The target is a bacterial PIN-like protein of the DUF5615 family, possibly a single domain of it. The site is a stretch of helices and connecting loops that mixes hydrophobic and charged side chains, and the binder is a 121-residue nanobody.

Target sequence: MKLLFDQNISPRLVRRLADIYADSIHIREIGLRDADDSVIWDYAKLHDFTIVSKDSDFQQRSLLYGSPPKFIWLRVGN

Starting binder sequence: QVQLQESGGGLVQPGGSLRLSCAASGRSISRAPASWFRQAPGKEREFVAVAIAIDGTIFYADSVQGRFTVSRDDAKNTVYLQMNSLKPEDTAVYYCAIDVVRGPFDSERYWGQGTQVTVSS

Computed backbone of the complex, before any changes:
């Protein structure tokens, strides 16, 4: 399982999760900063990433469209 | 470390075409993701397209899909946005952006100054 980290995930959490899940990347590394959520969704689907985000839009998309991509919704603060 | 200069904007009739250029200096951008954004008066800047350098995949906003095409010329260190079938709703200042990786999970984004596109009768 490889993770695609959305914006605003703490750097410490990103590093800890990426140490466990090889080949994980952040959206900033591939130019998806400030891209539409649909683009992030489609990229993750195309490349078999699991999206990690605090954004409820991805949860709504997951319920509506199902996997792929898989989605991990972080509901923790800051 | 990277300077970007957009050009090619102007006034065009609905249905017309324009080609925007984003020339980079200071660094080769052949391996850097390149994006186009636009900002209409009174609105927030919005995503238009992104070219992902590592695999060549290009994504477009739904509003421009099928009408706009992104390409690159690595020899000229330049990214292009070909805009066809232009509509009044496409009127905006268009900005290019290049992302340069600074380390694991992070990058620095560089912006051009913007070029005005006006679609009007």
């Amino acid at each position: 399982m490889k993770l695609l980290f959305d914006q605003n995930i703490s750097p410490r959490l990103v590093r800890r999760l990426a140490d466990i899940y090889a080949d994980s990347i952040h959206i900033r590394e591939i130019g998806l900063r400030d891209a539409d959520d649909s683009v992030i969704w489609d990229y993750a689907k195309l490349h078999d990433f699991t999206i990690v985000s605090k954004d409820s839009d991805f949860q709504q998309r997951s319920l509506l469209y199902g996997s792929p991509p898989k989605f991990i919704w972080l509901r923790v603060g800051n | 470390q990277v300077q970007l200069q957009e050009s090619g904007g102007g006034l065009v009739q609905p249905g017309g075409s324009l080609r925007l250029s984003c020339a980079a200096s200071g660094r080769s951008i052949s391996r850097a993701p390149a994006s186009w954004f636009r900002q209409a008066p009174g609105k927030e800047r919005e995503f238009v397209a992104v070219a992902i350098a590592i695999d060549g995949t290009i994504f477009y906003a739904d509003s421009v899909q099928g009408r706009f095409t992104v390409s690159r010329d690595d020899a000229k260190n330049t990214v292009y946005l070909q805009m066809n079938s232009l509509k009044p709703e496409d009127t905006a200042v268009y900005y290019c952006a290049i992302d340069v990786v600074r380390g694991p999970f992070d990058s620095e984004r560089y912006w051009g100054q913007g070029t005005q596109v006006t679609v009007s009768s």

Numbering runs sequentially along each chain and follows no antibody scheme. All structures and binding effects described here are computed, not measured in a laboratory.

At the start, the binder's CDR3 reaches from target V14 and A18 to the charged R28, R33 and D34. CDR1 and CDR2 cover target I30 and G31, CDR2 also meets the helix running from V39 to H47, and the framework lies against D34 through D36 and V39. Each variant is compared with the parent sequence, meaning the best design up to that point.

R109F replaces a CDR3 arginine that forms a salt bridge with target D34 and hydrogen-bonds to the backbone of target R33, resting against that residue despite their like charges. The variant is thought to leave the binder far less able to bind, and the parent sequence stays. No reliable complex emerges. Phenylalanine can supply neither the charge nor the hydrogen bond, which probably explains the loss.

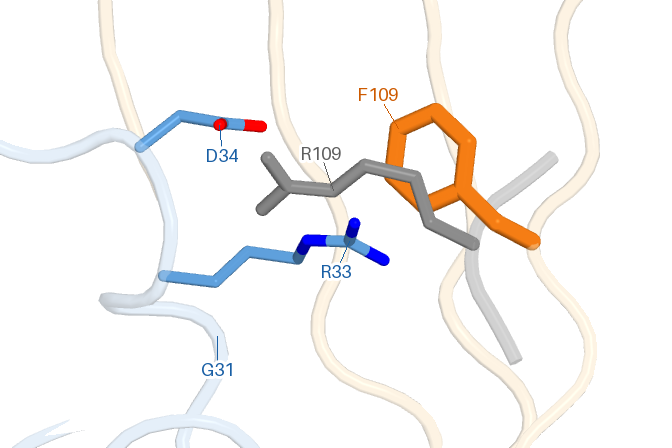
R109F near target G31, R33 and D34, with the old side chain in gray, the new one in orange and target residues in blue. Dashes in these pictures mark polar contacts in a single prediction; the text follows the consensus of the predictions, so the two can differ.

I52V shortens a CDR2 side chain that lies against target Y43, while R109H swaps the arginine at target R33 and D34 for histidine. The pair is likely a major setback and is dropped. The binder cannot be placed with confidence. A short, mostly neutral histidine could lose the salt bridge just as phenylalanine would, so valine's share of the damage is unknown.

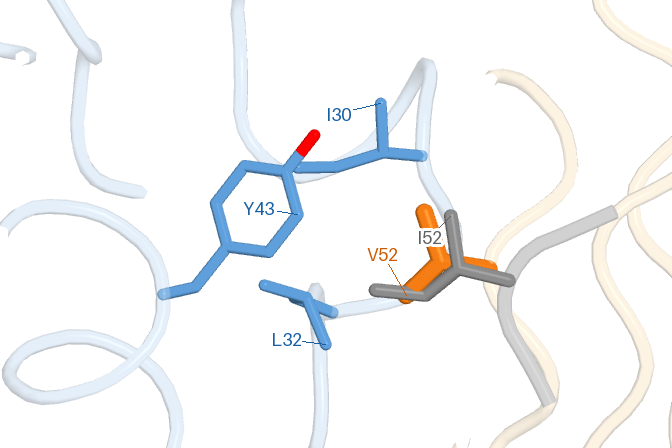
I52V with target I30, L32 and Y43.

F105M changes the CDR3 ring that sits against target V14, A18, I25 and H26. No net effect on binding is predicted, so F105 remains. Methionine keeps V14 and H26 and trades A18 and I25 for P11 and R28. This patch seems to accept a flexible hydrophobic chain about as readily as an aromatic ring.

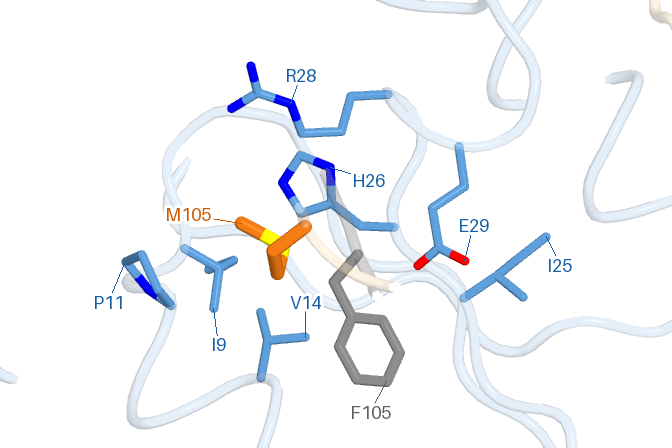
F105M with target I9, P11, V14, I25, H26, R28 and E29.

I52H and T57L alter CDR2, where the isoleucine contacts target Y43 and the threonine only grazes L46 and H47. The computed call is much weaker binding than the parent sequence, and neither is kept. No dependable binding geometry is found. Histidine may be too polar for its position, or leucine too bulky, but the pair cannot be separated.

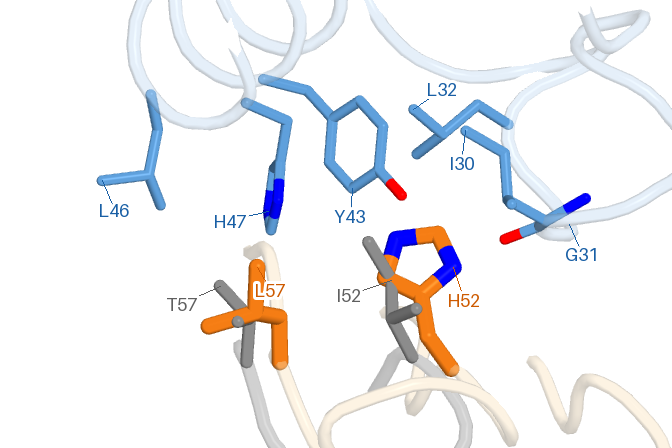
I52H and T57L with target I30, G31, L32, Y43, L46 and H47.

D99T replaces a CDR3 aspartate that makes only glancing contact with target R28 and G31. This variant is expected to leave the binder much less able to bind and is set aside. The complex is too uncertain to interpret, and the aspartate's sparse contacts do not explain so large an effect.

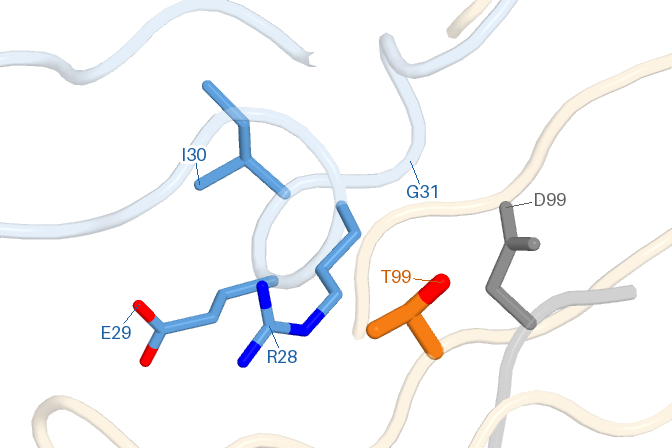
D99T with target R28, E29, I30 and G31.

P33S removes a CDR1 proline that rests on target I30 and G31. It is predicted to be an improvement and enters the parent sequence. Serine hydrogen-bonds to the backbone of I30, while binder V50 and I52 gain contact with target L32, and binder D55 settles against H47. A small donor plausibly suits this exposed backbone, which proline cannot donate to, and may let CDR2 sit closer.

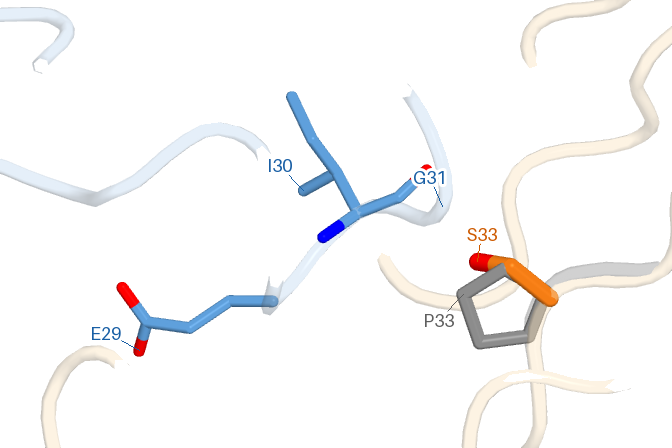
P33S with target E29, I30 and G31.

S35G changes a CDR1 residue with no steady target contact, and F59I changes the CDR2 ring lying across target V39, D42 and Y43. What follows in the prediction is severe impairment, so both are discarded. Isoleucine keeps V39 and Y43 but misses D42, and glycine makes no steady contact. Binder S33 gains packing against I30, but binder F47, V50 and V101 lose target D36, L32 and E29, respectively. Isoleucine may fit the helix poorly, or glycine may loosen the nanobody's fold.

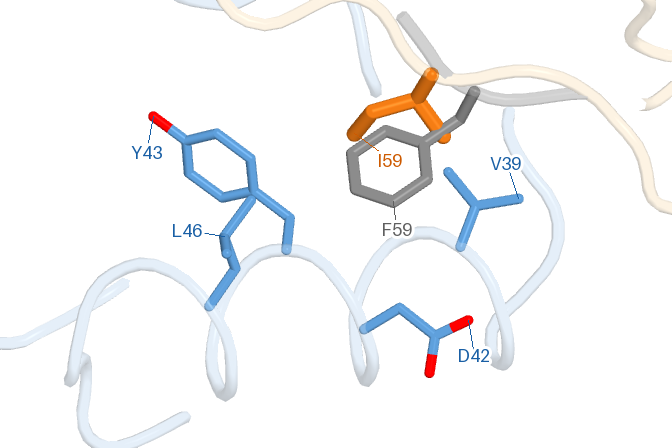
F59I with target V39, D42, Y43 and L46.

D99S replaces the CDR3 aspartate, which in this parent sequence sits against target G31. Modelled binding is greatly weakened, and D99 stays. Serine only brushes R28 and G31. Binder R109 gains a hydrogen bond to the G31 backbone but loses its packing on target R33, and binder S107 loses its packing on target R28. Since threonine also fares badly, the carboxylate may help organize CDR3 among the nearby arginines.

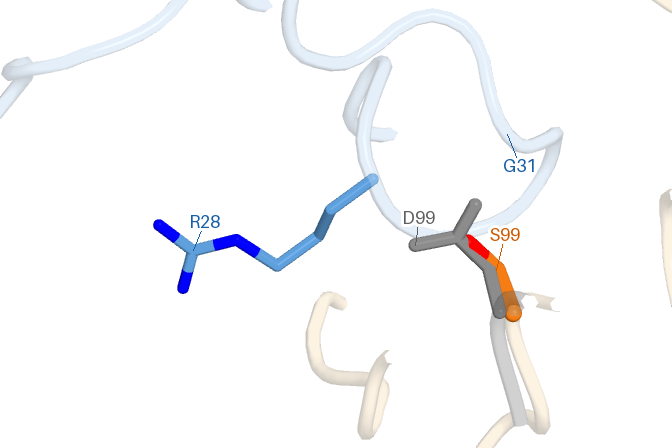
D99S with target R28 and G31.

V50L enlarges a CDR2 residue touching target L32, and D106N neutralizes the CDR3 aspartate that forms a salt bridge with target R28. Together they are thought to leave the binder far less able to bind, and they are not retained. No trustworthy complex results. Crowding at the target loop and loss of the charge pair are both plausible causes.

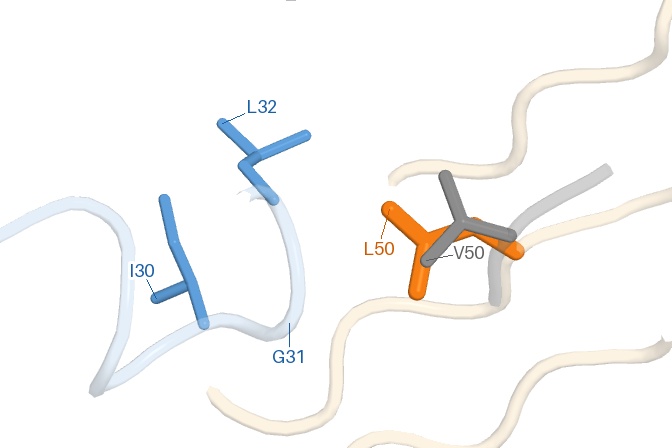
V50L with target I30, G31 and L32.

F59M replaces the ring on target V39, D42 and Y43. It comes with S107A in CDR3, where serine lies against target R28, hydrogen-bonds to its backbone and makes a backbone hydrogen bond to target R33. The combination is likely a gain for binding, and both mutations join the parent sequence. Methionine keeps the ring's partners, while alanine stays against R28 without the hydrogen bonds. Binder S33 adds packing against I30, V50 shifts from target L32 to G31, and F47 loses target D36. Unbranched methionine may follow the helix better than isoleucine does, though neither mutation can be credited alone.

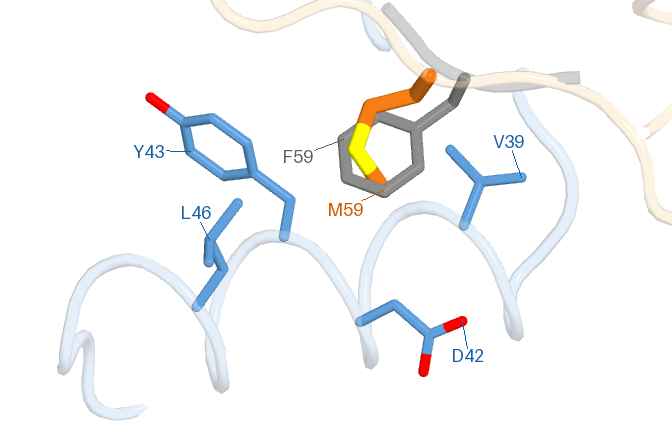
F59M with target V39, D42, Y43 and L46.

R102V removes a CDR3 positive charge close to target R28. The predicted result is no net effect, and the parent sequence stands. Valine finds no steady contact, and binder S33 loses its hydrogen bond to I30. Either the repulsion costs little or its relief is offset by that loss.

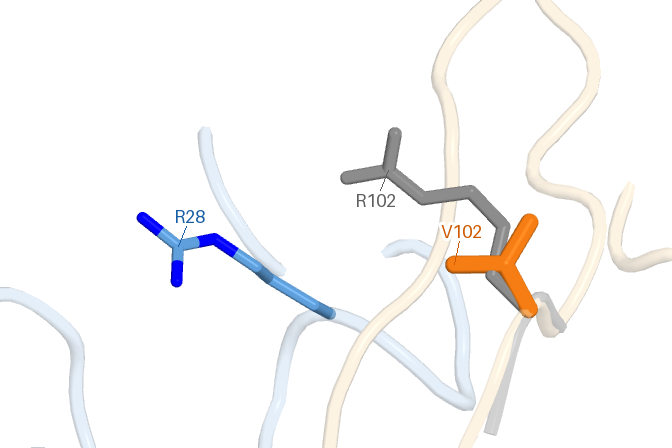
R102V with target R28.

T57S trims a CDR2 threonine that now contacts target Y43 and hydrogen-bonds to H47, and it is paired with R102V, again removing the charge near target R28. Computed binding is essentially unchanged, so neither is adopted. Serine keeps the H47 bond but loses Y43, and valine has no steady partner. The hydroxyl may be the more useful part of the threonine.

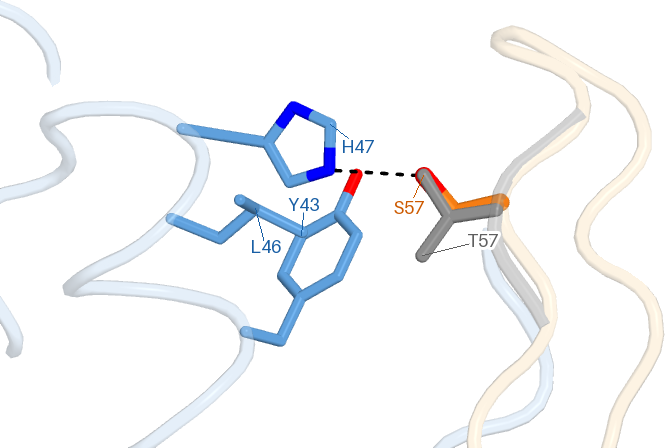
T57S with target Y43, L46 and H47.

R109E reverses the charge of the arginine that pairs with target D34 and holds the backbone of target R33. The variant is expected to leave the binder less able to bind, and R109 remains. Glutamate stays against R33 and forms a salt bridge with it, as does binder D99. However, the D34 bridge and the backbone bond disappear, along with binder S33's hydrogen bond to I30 and A107's contact with target R28. Pairing with R33 apparently cannot replace what arginine does here.

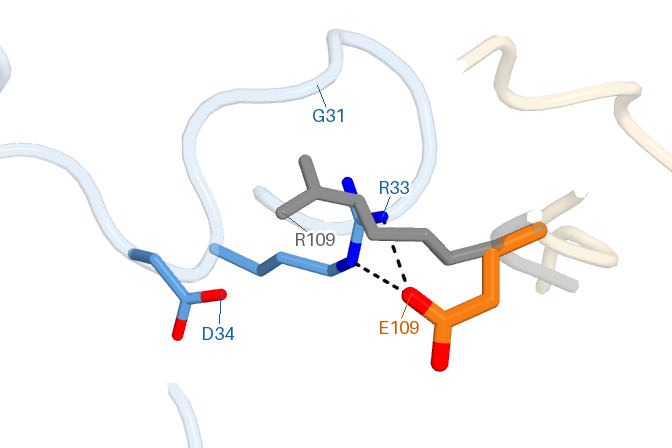
R109E with target G31, R33 and D34.

S28T alters a CDR1 serine with no steady target contact, alongside T57S at the threonine touching target Y43 and H47. The pair is likely a wash and is not carried forward. Binder T28 remains out of contact, while S57 keeps both the Y43 contact and the H47 hydrogen bond. With the contacts preserved, there seems little to gain or lose.

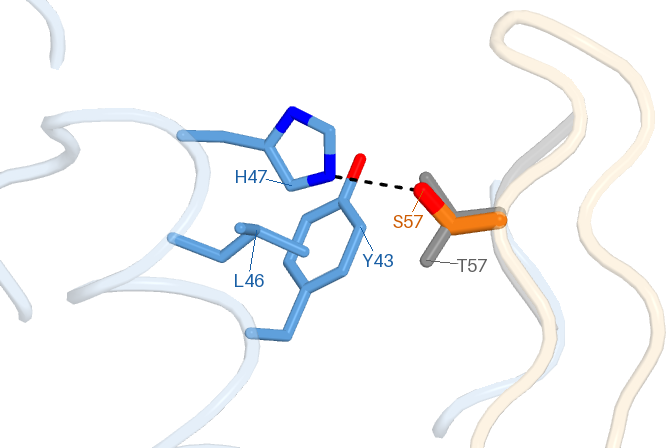
T57S with target Y43, L46 and H47.

S28T alone adds a methyl group to that same noncontacting CDR1 serine. No net effect follows in the prediction, and the parent sequence is unchanged. Threonine makes no steady contact either, probably because the position lies outside the interface.

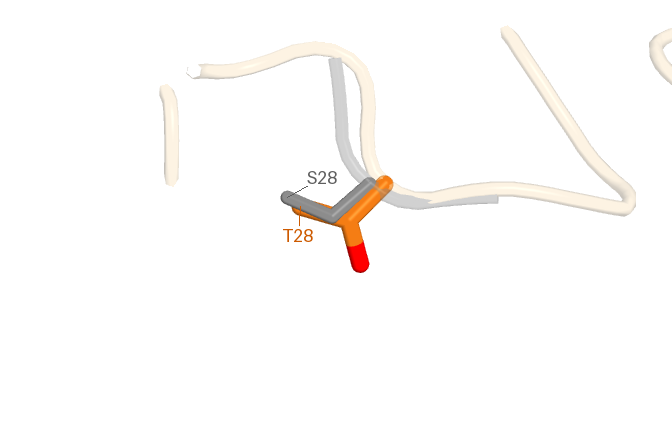
S28T, with no target residue close enough to be drawn.

I54L reshapes a CDR2 side chain resting on target I30, and T57S again shortens the threonine at target Y43 and H47. The computed call is binding on a par with the parent sequence, which is retained. Leucine keeps I30, and serine keeps the H47 bond while losing Y43. Both appear to preserve the essential chemistry.

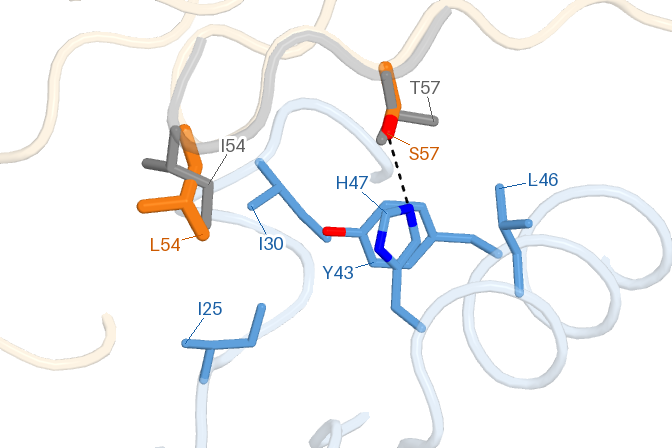
T57S and I54L with target I25, I30, Y43, L46 and H47.

I54L by itself moves the branch point of the side chain contacting target I30. It is thought to leave the binder about as able to bind as before, so I54 stays. Leucine makes the same contact, suggesting that either hydrophobic shape serves.

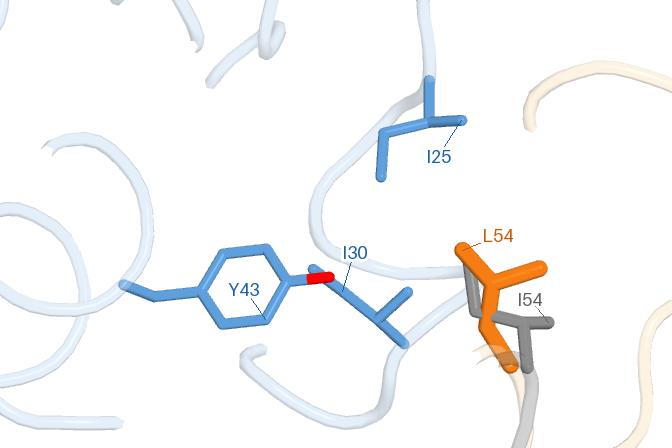
I54L with target I25, I30 and Y43.

The best design overall carries P33S, F59M and S107A. It is predicted to bind far better than the starting nanobody, with moderate confidence in the modelled interface.

Final binder sequence: QVQLQESGGGLVQPGGSLRLSCAASGRSISRASASWFRQAPGKEREFVAVAIAIDGTIMYADSVQGRFTVSRDDAKNTVYLQMNSLKPEDTAVYYCAIDVVRGPFDAERYWGQGTQVTVSS

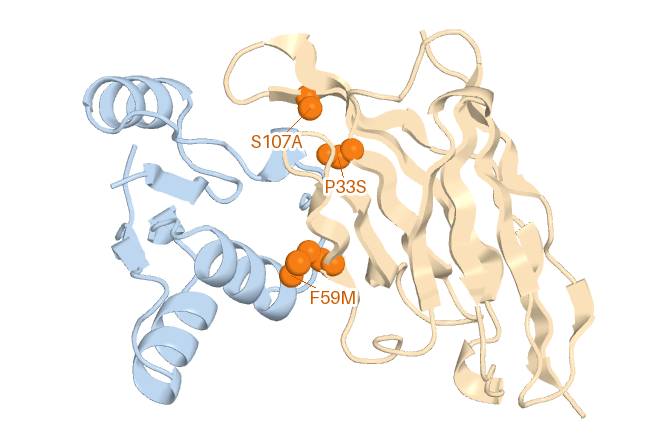
The whole final complex, with the target in pale blue, the binder in pale orange and side chains that differ from the start as orange spheres.

Along the target segment from R28 to D34, the predictions favor a binder that satisfies both backbone and charged groups. That means a small hydrogen-bond donor at binder position 33 facing I30, arginine at 109 for D34 and the R33 backbone, and aspartate at 99 despite its modest direct contact. Binder D106 is worth keeping opposite target R28, although it is never mutated alone.

On the target's V39 to H47 helix, the predictions favor methionine at binder position 59, in combination with alanine at 107 against target R28. They also support keeping I52 against Y43 and a small hydroxyl side chain at 57 for H47, with framework F37 and F47 covering target D34, A35 and V39. Binder position 105 accepts phenylalanine or methionine at the V14 patch, and 54 accepts isoleucine or leucine at I30. The mutations tried at binder 28 and 102 make little predicted difference.

The clearest changes to avoid are phenylalanine or glutamate at binder 109 and serine or threonine at 99. The pairs I52V with R109H, I52H with T57L, S35G with F59I, and V50L with D106N are also strongly disfavored in the predictions, though the blame within each pair is unresolved.